Scientist: A phenylalanine on a strand of this ACT domain-containing protein sits ringed by an antibody's CDR-H2. What does that site want from the Fv? Numbering runs sequentially along each chain.

Target: MTVQQLSVFIENKAGTLLKVLELLKEAKIQLIASTIADTVEYGIYRIICSEPMRAYNTLKEANISVALSDVFALTLDNQVGRAADAIKIFSDAKIGITYMYSFLLGDKGILIFRTDNPDRAREVIILNNLSFVADKDLSSLI

Starting Fv: VH: QITLKESGPTLVKPTQTLTLTCTFSGFSVDDVEIGASWIRQPPGKALEWLALIFWVDKTYNNPSLKSRLTVTKDTSKNQVVLTMTNMDPVDTATYYCARSDIIHGFDYWGQGTLVTVSS VL: DIQMTQSPSSLSTSVGDRVTITCRASQGVSYKLAWYQQKPGKAPKLLIYEATSLQSGVASRFSGSGSGTDFTFTISSLQPEDVATYFCQQYYYTPYTFGQGTKLEIK

Co-folded model of the target and the binder:
């Protein structure tokens, strides 16, 4: 029920983000979604891509500070309020969501999130029959 | 069940080097997007941030203490180590380690350890 | 360095009263502001992060507001267990800096 996310440490200098994007472009790795969280000195650029392990190795070989981690991925139909419904389920179970972001992949909404209690989150997903995806499923959707 | 615990000497003489260790339980020092900070509090005074180390081994030190501070990480022991050179009586404080991330600031703190610097 | 100035430095009020503490940053810190509670002999406890978000396990009577340079911390109805010193802290720019604290007492 998880997908692999790249978490790239980006110092807030001119060209640092562009270098990461150019490396992935040269390696022909498709970006599916990304988001950034930043402060003045640095940011964390989070990437969902077509080939996470190859992206990780490409960036590591270029001395880019990067890690892979698993994040939860829910499939939502494209109806109003579906993200709020999913978030309410976790809130009612007293599970904190550290961050989230979403994107469309084909005709499906994908909600990516990280949580403070991953074991409990897995239980809640199962108990509430929430639809989820894994890395293999992302590749098959495009 | 997330805990942090500081350990090291409680009494240090002026000019000596202080080494403090923070041991983590319930999470790993290498958890993605997580960092660890050292913070101190002199008796009856405000908190002072000392240093931060990220999961990718990037570090940031307080510029007022920059040449005196080294922060390192030992993944095999699940520990972060602060080294502070040339201790002075004004450095007498309770030293805390804390977990940090870009969202929450310092969400979990150790109990703290009082370090007294005197002859 | 970003200076964090709290007001008031101390406050004495009654159980059930609304408590308001302000924090001003010397320059903009966006939303990267936290509020901590510290009881004597104890480590700080995170109450509010990103100016307005309540930490997990923290009572709903605690709240925060503001952005940029001006921030407010509120206890909607003071309880006896809320006697402590409260600190604001910015984590937008290193060195991360703390306010001097507000000591809260019950009359």
């Amino acid at each position: 029920m998880t997908v692999q996310q790249l978490s790239v440490f980006i110092e807030n200098k001119a060209g640092t983000l562009l270098k990461v994007l150019e490396l992935l472009k040269e390696a022909k790795i498709q970006l599916i979604a990304s988001t950034i969280a930043d402060t003045v000195e640095y940011g964390i650029y989070r990437i969902i891509c077509s080939e996470p392990m190859r992206a990780y190795n490409t960036l590591k070989e270029a001395n880019i500070s990067v890690a892979l981690s698993d994040v939860f991925a829910l499939t939502l139909d494209n109806q109003v309020g579906r993200a709020a419904d999913a978030i309410k389920i976790f809130s009612d179970a007293k599970i904190g969501i550290t961050y989230m972001y979403s994107f469309l992949l084909g005709d499906k909404g994908i909600l990516i999130f990280r949580t403070d209690n991953p074991d409990r989150a897995r239980e809640v997903i199962i108990l509430n029959n929430l639809s989820f995806v894994a890395d293999k499923d992302l590749s098959s959707l495009i | 069940q997330i805990t942090l615990k500081e350990s090291g000497p409680t009494l240090v003489k002026p000019t000596q080097t202080l080494t403090l260790t923070c041991t983590f339980s319930g999470f790993s020092v290498d958890d993605v997007e997580i960092g660890a900070s050292w913070i101190r509090q002199p008796p009856g005074k405000a908190l002072e941030w000392l240093a931060l180390i990220f999961w990718v081994d990037k570090t940031y030190n307080n510029p007022s203490l920059k040449s005196r501070l080294t922060v390192t990480k030992d993944t095999s022991k699940n520990q972060v180590v602060l080294t502070m050179t040339n201790m002075d009586p004004v450095d007498t404080a309770t030293y805390y380690c804390a977990r940090s991330d870009i969202i929450h600031g310092f969400d979990y703190w150790g109990q703290g350890t009082l370090v007294t610097v005197s002859s | 360095d970003i200076q964090m100035t709290q007001s008031p430095s101390s406050l004495s009020t009654s159980v059930g009263d609304r408590v308001t503490i302000t924090c001003r940053a010397s320059q903009g810190v966006s939303y990267k502001l936290a509020w901590y509670q510290q009881k004597p002999g104890k480590a700080p406890k995170l109450l509010i992060y990103e100016a307005t978000s309540l930490q997990s396990g923290v009572a709903s009577r605690f709240s925060g507001s503001g952005s940029g340079t001006d921030f407010t911390f509120t206890i909607s109805s003071l309880q006896p267990e809320d006697v402590a010193t409260y600190f604001c802290q910015q984590y937008y720019y290193t060195p991360y800096t703390f306010g001097q604290g507000t000591k809260l007492e019950i009359k």

Colleague: That is target F9. Every structure and binding outcome here is predicted, with nothing measured. Each round alters the reference, meaning the best design so far, and is compared with it.

Scientist: Heavy F54 lies against target F9 and Y42, and heavy K58 against F9. Does heavy F54A+K58E reduce affinity?

Colleague: Yes, predicted affinity falls sharply, and no reliable binding arrangement emerges. Removing the ring may uncover the target's aromatics, but the charge reversal could also matter.

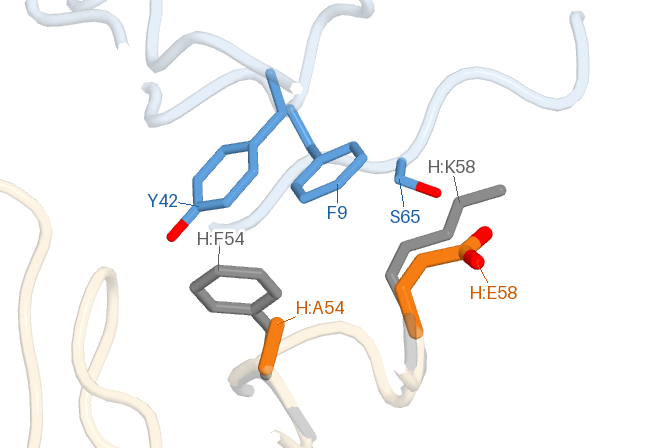
Heavy F54A+K58E near target F9, Y42 and S65, with old side chains gray, new ones orange and target residues blue. Each close-up shows one of several predicted models, with close polar atoms joined by dashes; the text follows the consensus of the predictions, so the two can differ.

Scientist: Heavy I102, in CDR-H3, touches target A37, D38, T39, Y42 and I44. Is binding up, down or flat after I102G?

Colleague: Flat, as modelled, so the reference stays. Glycine makes no lasting contact, and light Y92 loses target T39. The contacts don't explain why this costs so little.

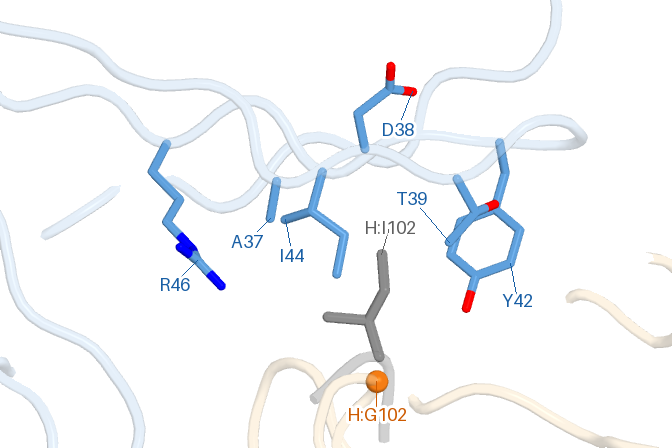
Heavy I102G with target A37, D38, T39, Y42, I44 and R46.

Scientist: Heavy E33, in CDR-H1, salt-bridges target R46 and hydrogen-bonds to Q5 and S7. Heavy F54 covers the aromatics, and light Y92 meets target T39 and V40. Tighter or looser after heavy E33S+F54R with light Y92R?

Colleague: Much looser in the prediction, with no dependable placement. Lost polar bonds, lost aromatic packing or added positive charge could each be responsible.

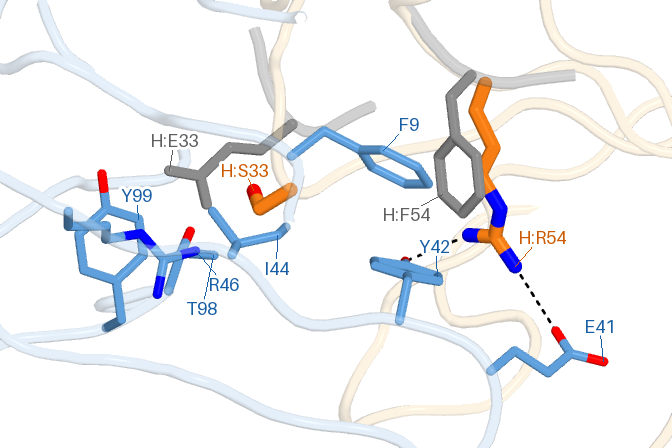
Heavy E33S+F54R with target F9, E41, Y42, I44, R46, T98 and Y99.

Scientist: Is the binder improved by heavy F54W, at that contact with target F9 and Y42?

Colleague: It appears so computationally, and this becomes the reference. Tryptophan keeps both partners, while heavy W55 gains target S7. The larger ring probably covers the aromatic patch more fully.

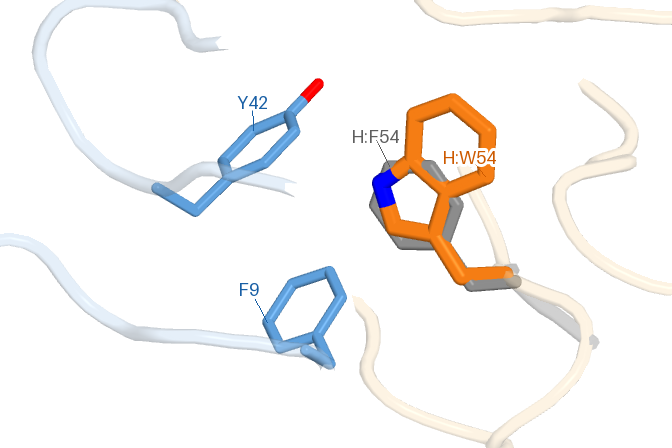
Heavy F54W with target F9 and Y42.

Scientist: Heavy E33 now also hydrogen-bonds to target Y99, and heavy D101 grazes target T98. Does heavy E33Q+D101T weaken or strengthen binding?

Colleague: It greatly weakens predicted binding, leaving no trustworthy complex. Neutralizing the partner of target R46 is a plausible cause, though heavy D101 might also support its own loop.

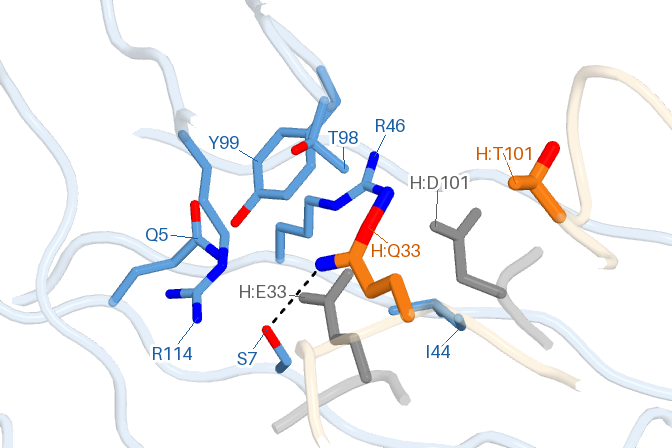
Heavy E33Q+D101T with target Q5, S7, I44, R46, T98, Y99 and R114.

Scientist: In CDR-L3, light Y92 rests on target T39 and V40, and light Y96 hydrogen-bonds to target Y42. Does light Y92F+Y96L, with heavy E33Q at the salt bridge, reduce affinity?

Colleague: Yes, computed affinity decreases. Glutamine hydrogen-bonds to target S7, R46 and Y99 but loses the salt bridge and Q5. Light F92 keeps the old contacts, while light L96 loses its partner. These losses may outweigh the contacts gained elsewhere.

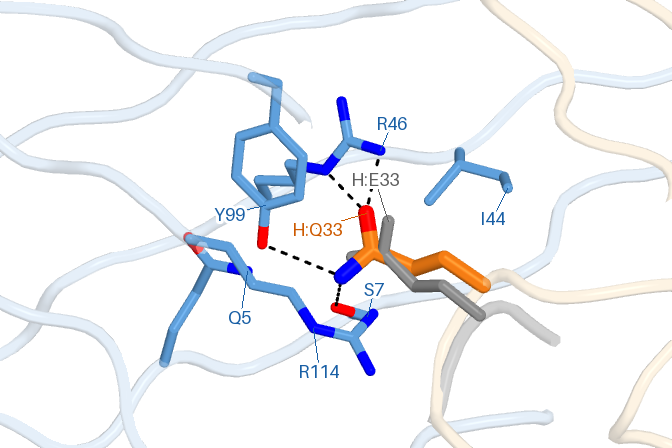
Heavy E33Q with target Q5, S7, I44, R46, Y99 and R114.

Scientist: Heavy V32 sits against target A67 and S69, and heavy H104 against target T98. Up, down or flat after heavy V32H+H104S?

Colleague: Down, by prediction. Heavy H32 hydrogen-bonds to target S69 but leaves A67, and heavy S104 has no stable partner. The new bond probably fails to repay the lost packing.

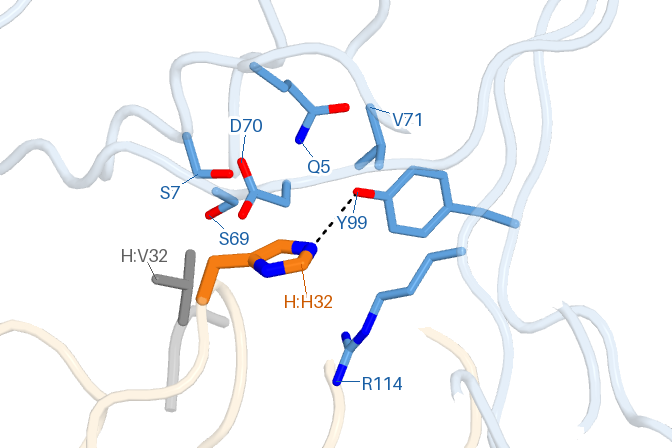
Heavy V32H with target Q5, S7, S69, D70, V71, Y99 and R114.

Scientist: Heavy V56, in CDR-H2, touches target F9 and S65. Tighter or looser after V56R?

Colleague: Far looser, as modelled. Arginine keeps target S65 but loses F9, and heavy W55 leaves target S7. A long, charged side chain seems to fit poorly beside the phenylalanine.

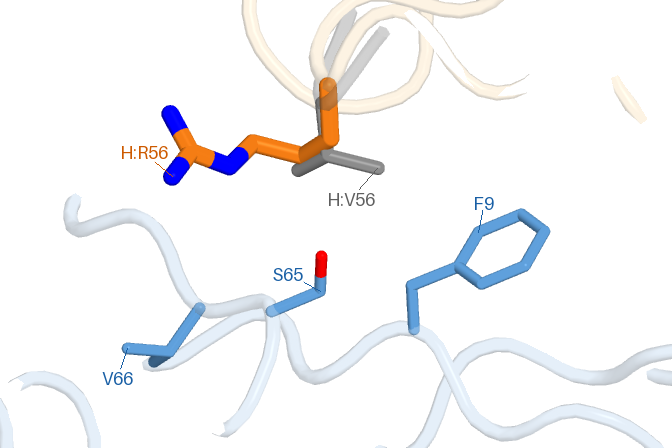
Heavy V56R with target F9, S65 and V66.

Scientist: Take that valine again, light Y92 on target T39 and V40, and light Q55, which has no regular partner. Is the binder improved by heavy V56H with light Q55H+Y92D?

Colleague: The prediction suggests so, and all three enter the reference. Heavy H56 holds target F9, while light H55 stays unengaged. Light D92 keeps the backbone pairing with target V40 and trades packing for another hydrogen bond to that backbone. Heavy Y60 now bonds to target E11, and heavy R99 salt-bridges target D116. These polar links may explain the gain, but no substitution can be singled out.

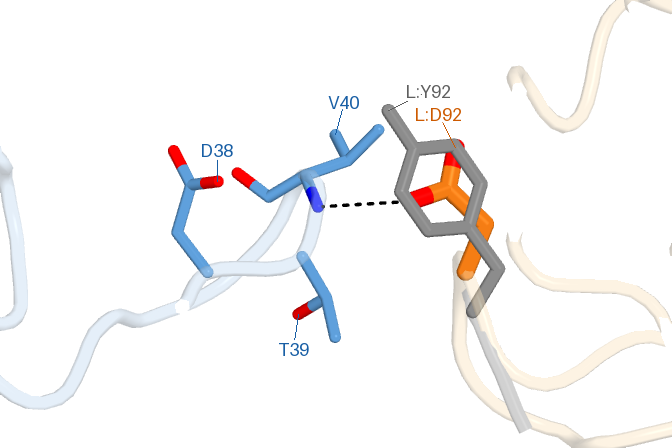
Light Y92D with target D38, T39 and V40.

Scientist: Heavy H104 leans on target T98, and light Y96 bonds to target Y42. Does heavy H104R with light Y96H weaken or strengthen binding?

Colleague: It strengthens computed binding, and both carry forward. Arginine keeps target T98, hydrogen-bonds to the I97 backbone and salt-bridges D116. Light H96 only brushes target Y42, while heavy I103 gains target A37. The new charge pair is a plausible reason, though the substitutions aren't separated.

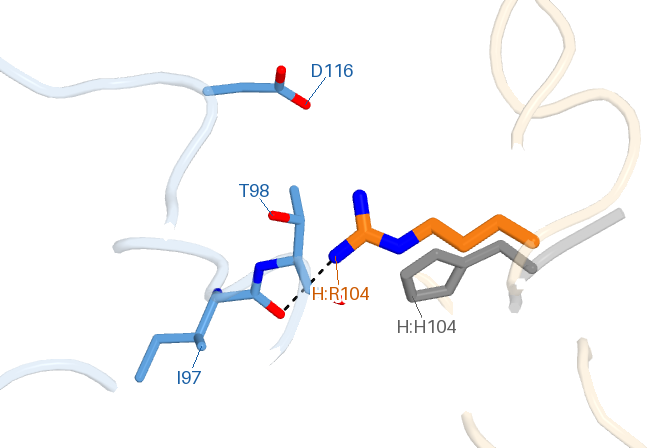
Heavy H104R with target I97, T98 and D116.

Scientist: Heavy I102 nestles among target A37, D38, T39, Y42, G43 and I44. Does I102R reduce affinity?

Colleague: Yes, expected affinity drops steeply. Arginine bonds to the backbone of target A37 and D38, but heavy I103 loses A37, and heavy I2 and R99 lose target D116. Since glycine is tolerated in the starting design, excess bulk or charge is a likelier problem than the missing isoleucine.

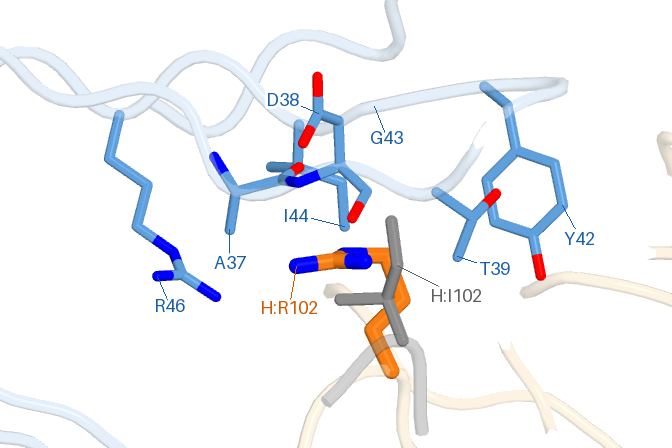
Heavy I102R with target A37, D38, T39, Y42, G43, I44 and R46.

Scientist: Heavy H56 now touches target F9 and S65, and light D92 bonds to target V40. Up, down or flat after reverting them, heavy H56V with light D92Y?

Colleague: Flat in the prediction, so the reference stands. Valine keeps both partners and tyrosine regains packing on target T39 and V40. Heavy W55 recovers target S7, while heavy K58 and Y60 lose their bonds to target E11. Packing and polar links may trade evenly here, which cautions against crediting this pair for the earlier gain.

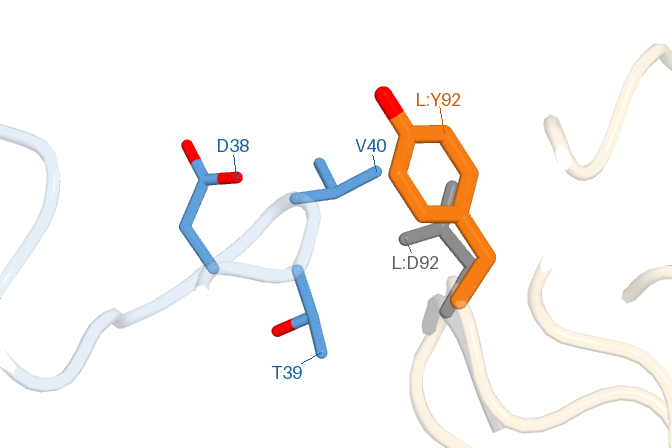
Light D92Y with target D38, T39 and V40.

Scientist: Heavy S100, in CDR-H3, makes no consistent target contact. Tighter or looser after S100T?

Colleague: Neither, really, as computed, and serine stays. Threonine finds no partner either, so its extra methyl probably has little to act on.

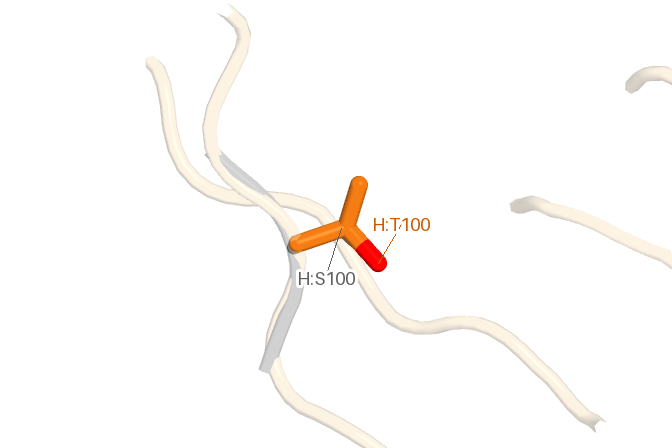
Heavy S100T, with no target residue near enough to draw.

Scientist: Light T94 lies against target E41, hydrogen-bonding through both backbone and side chain. Is the binder improved by T94N?

Colleague: It appears not; predicted binding hardly changes, and threonine stays. Asparagine keeps the packing and backbone bond but drops the other, and heavy K58 slips off target F9. The side-chain bond seems dispensable.

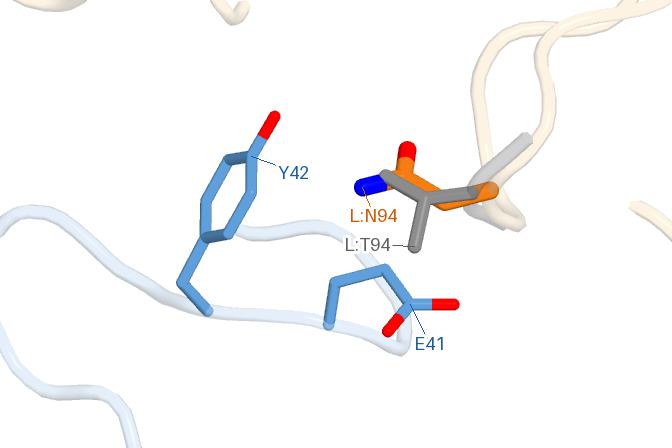
Light T94N with target E41 and Y42.

Scientist: Heavy E33 still bonds to target Q5, S7 and Y99 and pairs with R46. Does E33M weaken or strengthen binding?

Colleague: It weakens modelled binding severely, and the Fv finds no convincing position. Methionine has similar reach but cannot replace the carboxylate's charge or hydrogen bonding, so this lone substitution suggests that the polar network matters.

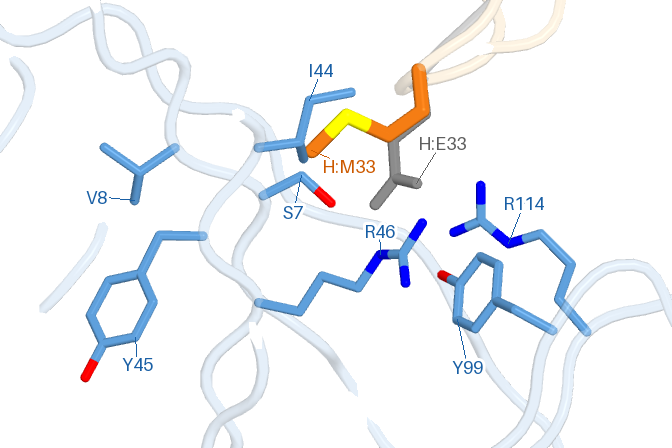
Heavy E33M, laid onto the earlier design's pose, with target S7, V8, I44, Y45, R46, Y99 and R114.

Scientist: Besides that glutamate's network, heavy R99 pairs with target D116, and light Y93 touches target V40. Does heavy E33I+R99Y with light Y93R reduce affinity?

Colleague: Yes, predicted affinity is far lower. Isoleucine retains only target Y99, the new tyrosine skims target T98, and light R93 contacts target V40 and E41. Heavy R104 also loses its bridge to target D116. Broken charge pairs probably dominate, though the blame cannot be divided.

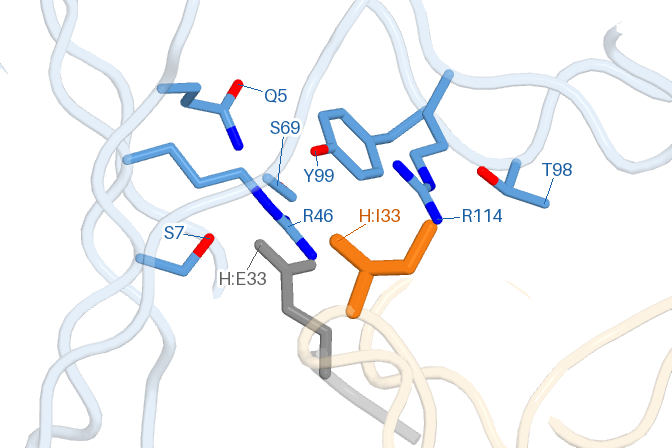
Heavy E33I with target Q5, S7, R46, S69, T98, Y99 and R114.

Scientist: Heavy Y108 just reaches target D116, light K32 grazes target D38 and T39, and light S56 brushes target G96. Up, down or flat after heavy Y108R with light K32N+S56T?

Colleague: Flat, by prediction, so none is kept. Arginine salt-bridges target D116, asparagine bonds to the D38 backbone, and threonine meets G96. Losses elsewhere, including heavy E33's bond to target Y99, may cancel those gains.

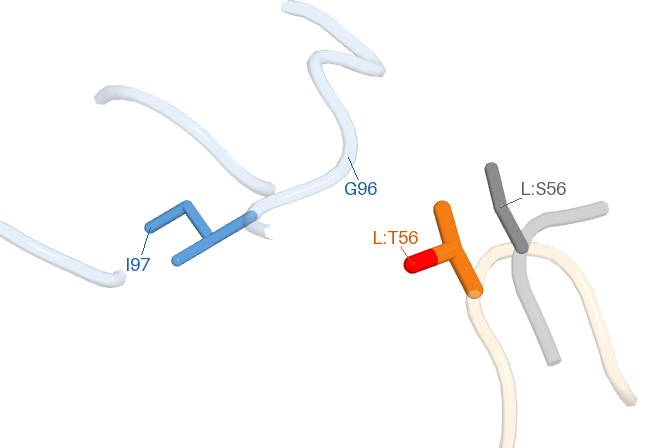
Light S56T with target G96 and I97.

Scientist: Which design comes out best overall?

Colleague: The one with heavy F54W+V56H+H104R and light Q55H+Y92D+Y96H. It is predicted to bind far better than the start, with a confidently modelled interface.

Final Fv: VH: QITLKESGPTLVKPTQTLTLTCTFSGFSVDDVEIGASWIRQPPGKALEWLALIWWHDKTYNNPSLKSRLTVTKDTSKNQVVLTMTNMDPVDTATYYCARSDIIRGFDYWGQGTLVTVSS VL: DIQMTQSPSSLSTSVGDRVTITCRASQGVSYKLAWYQQKPGKAPKLLIYEATSLHSGVASRFSGSGSGTDFTFTISSLQPEDVATYFCQQYDYTPHTFGQGTKLEIK

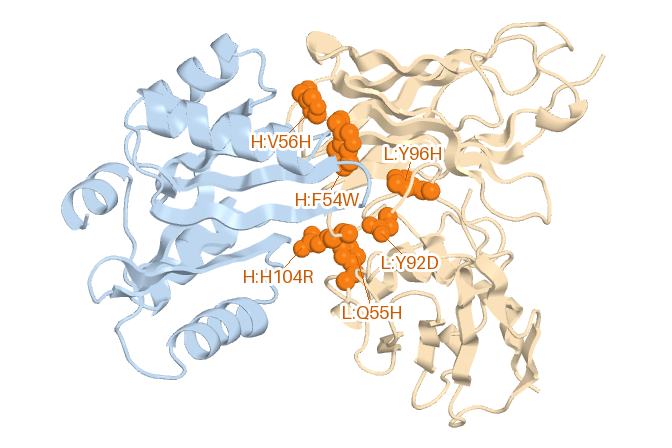
The whole final complex, target pale blue and binder pale orange, with side chains that differ from the start as orange spheres.

Scientist: So what does this target want from a binder?

Colleague: The predictions favor glutamate at heavy 33, facing target R46, Q5, S7 and Y99, and a large aromatic at heavy 54, preferably tryptophan, over target F9 and Y42. Heavy 56 suits valine or histidine, both of which keep touching F9. Arginines at heavy 99 and 104 appear to suit target D116, though that evidence comes from combined substitutions. Light 92 and 94 accept different side chains while their backbone bonds to target V40 and E41 persist.

The predictions disfavor replacing heavy E33, stripping the ring from heavy 54, at least alongside other substitutions, and putting arginine at heavy 56 or 102. An added hydrogen bond or salt bridge is not expected to help reliably when established contacts are lost to make it.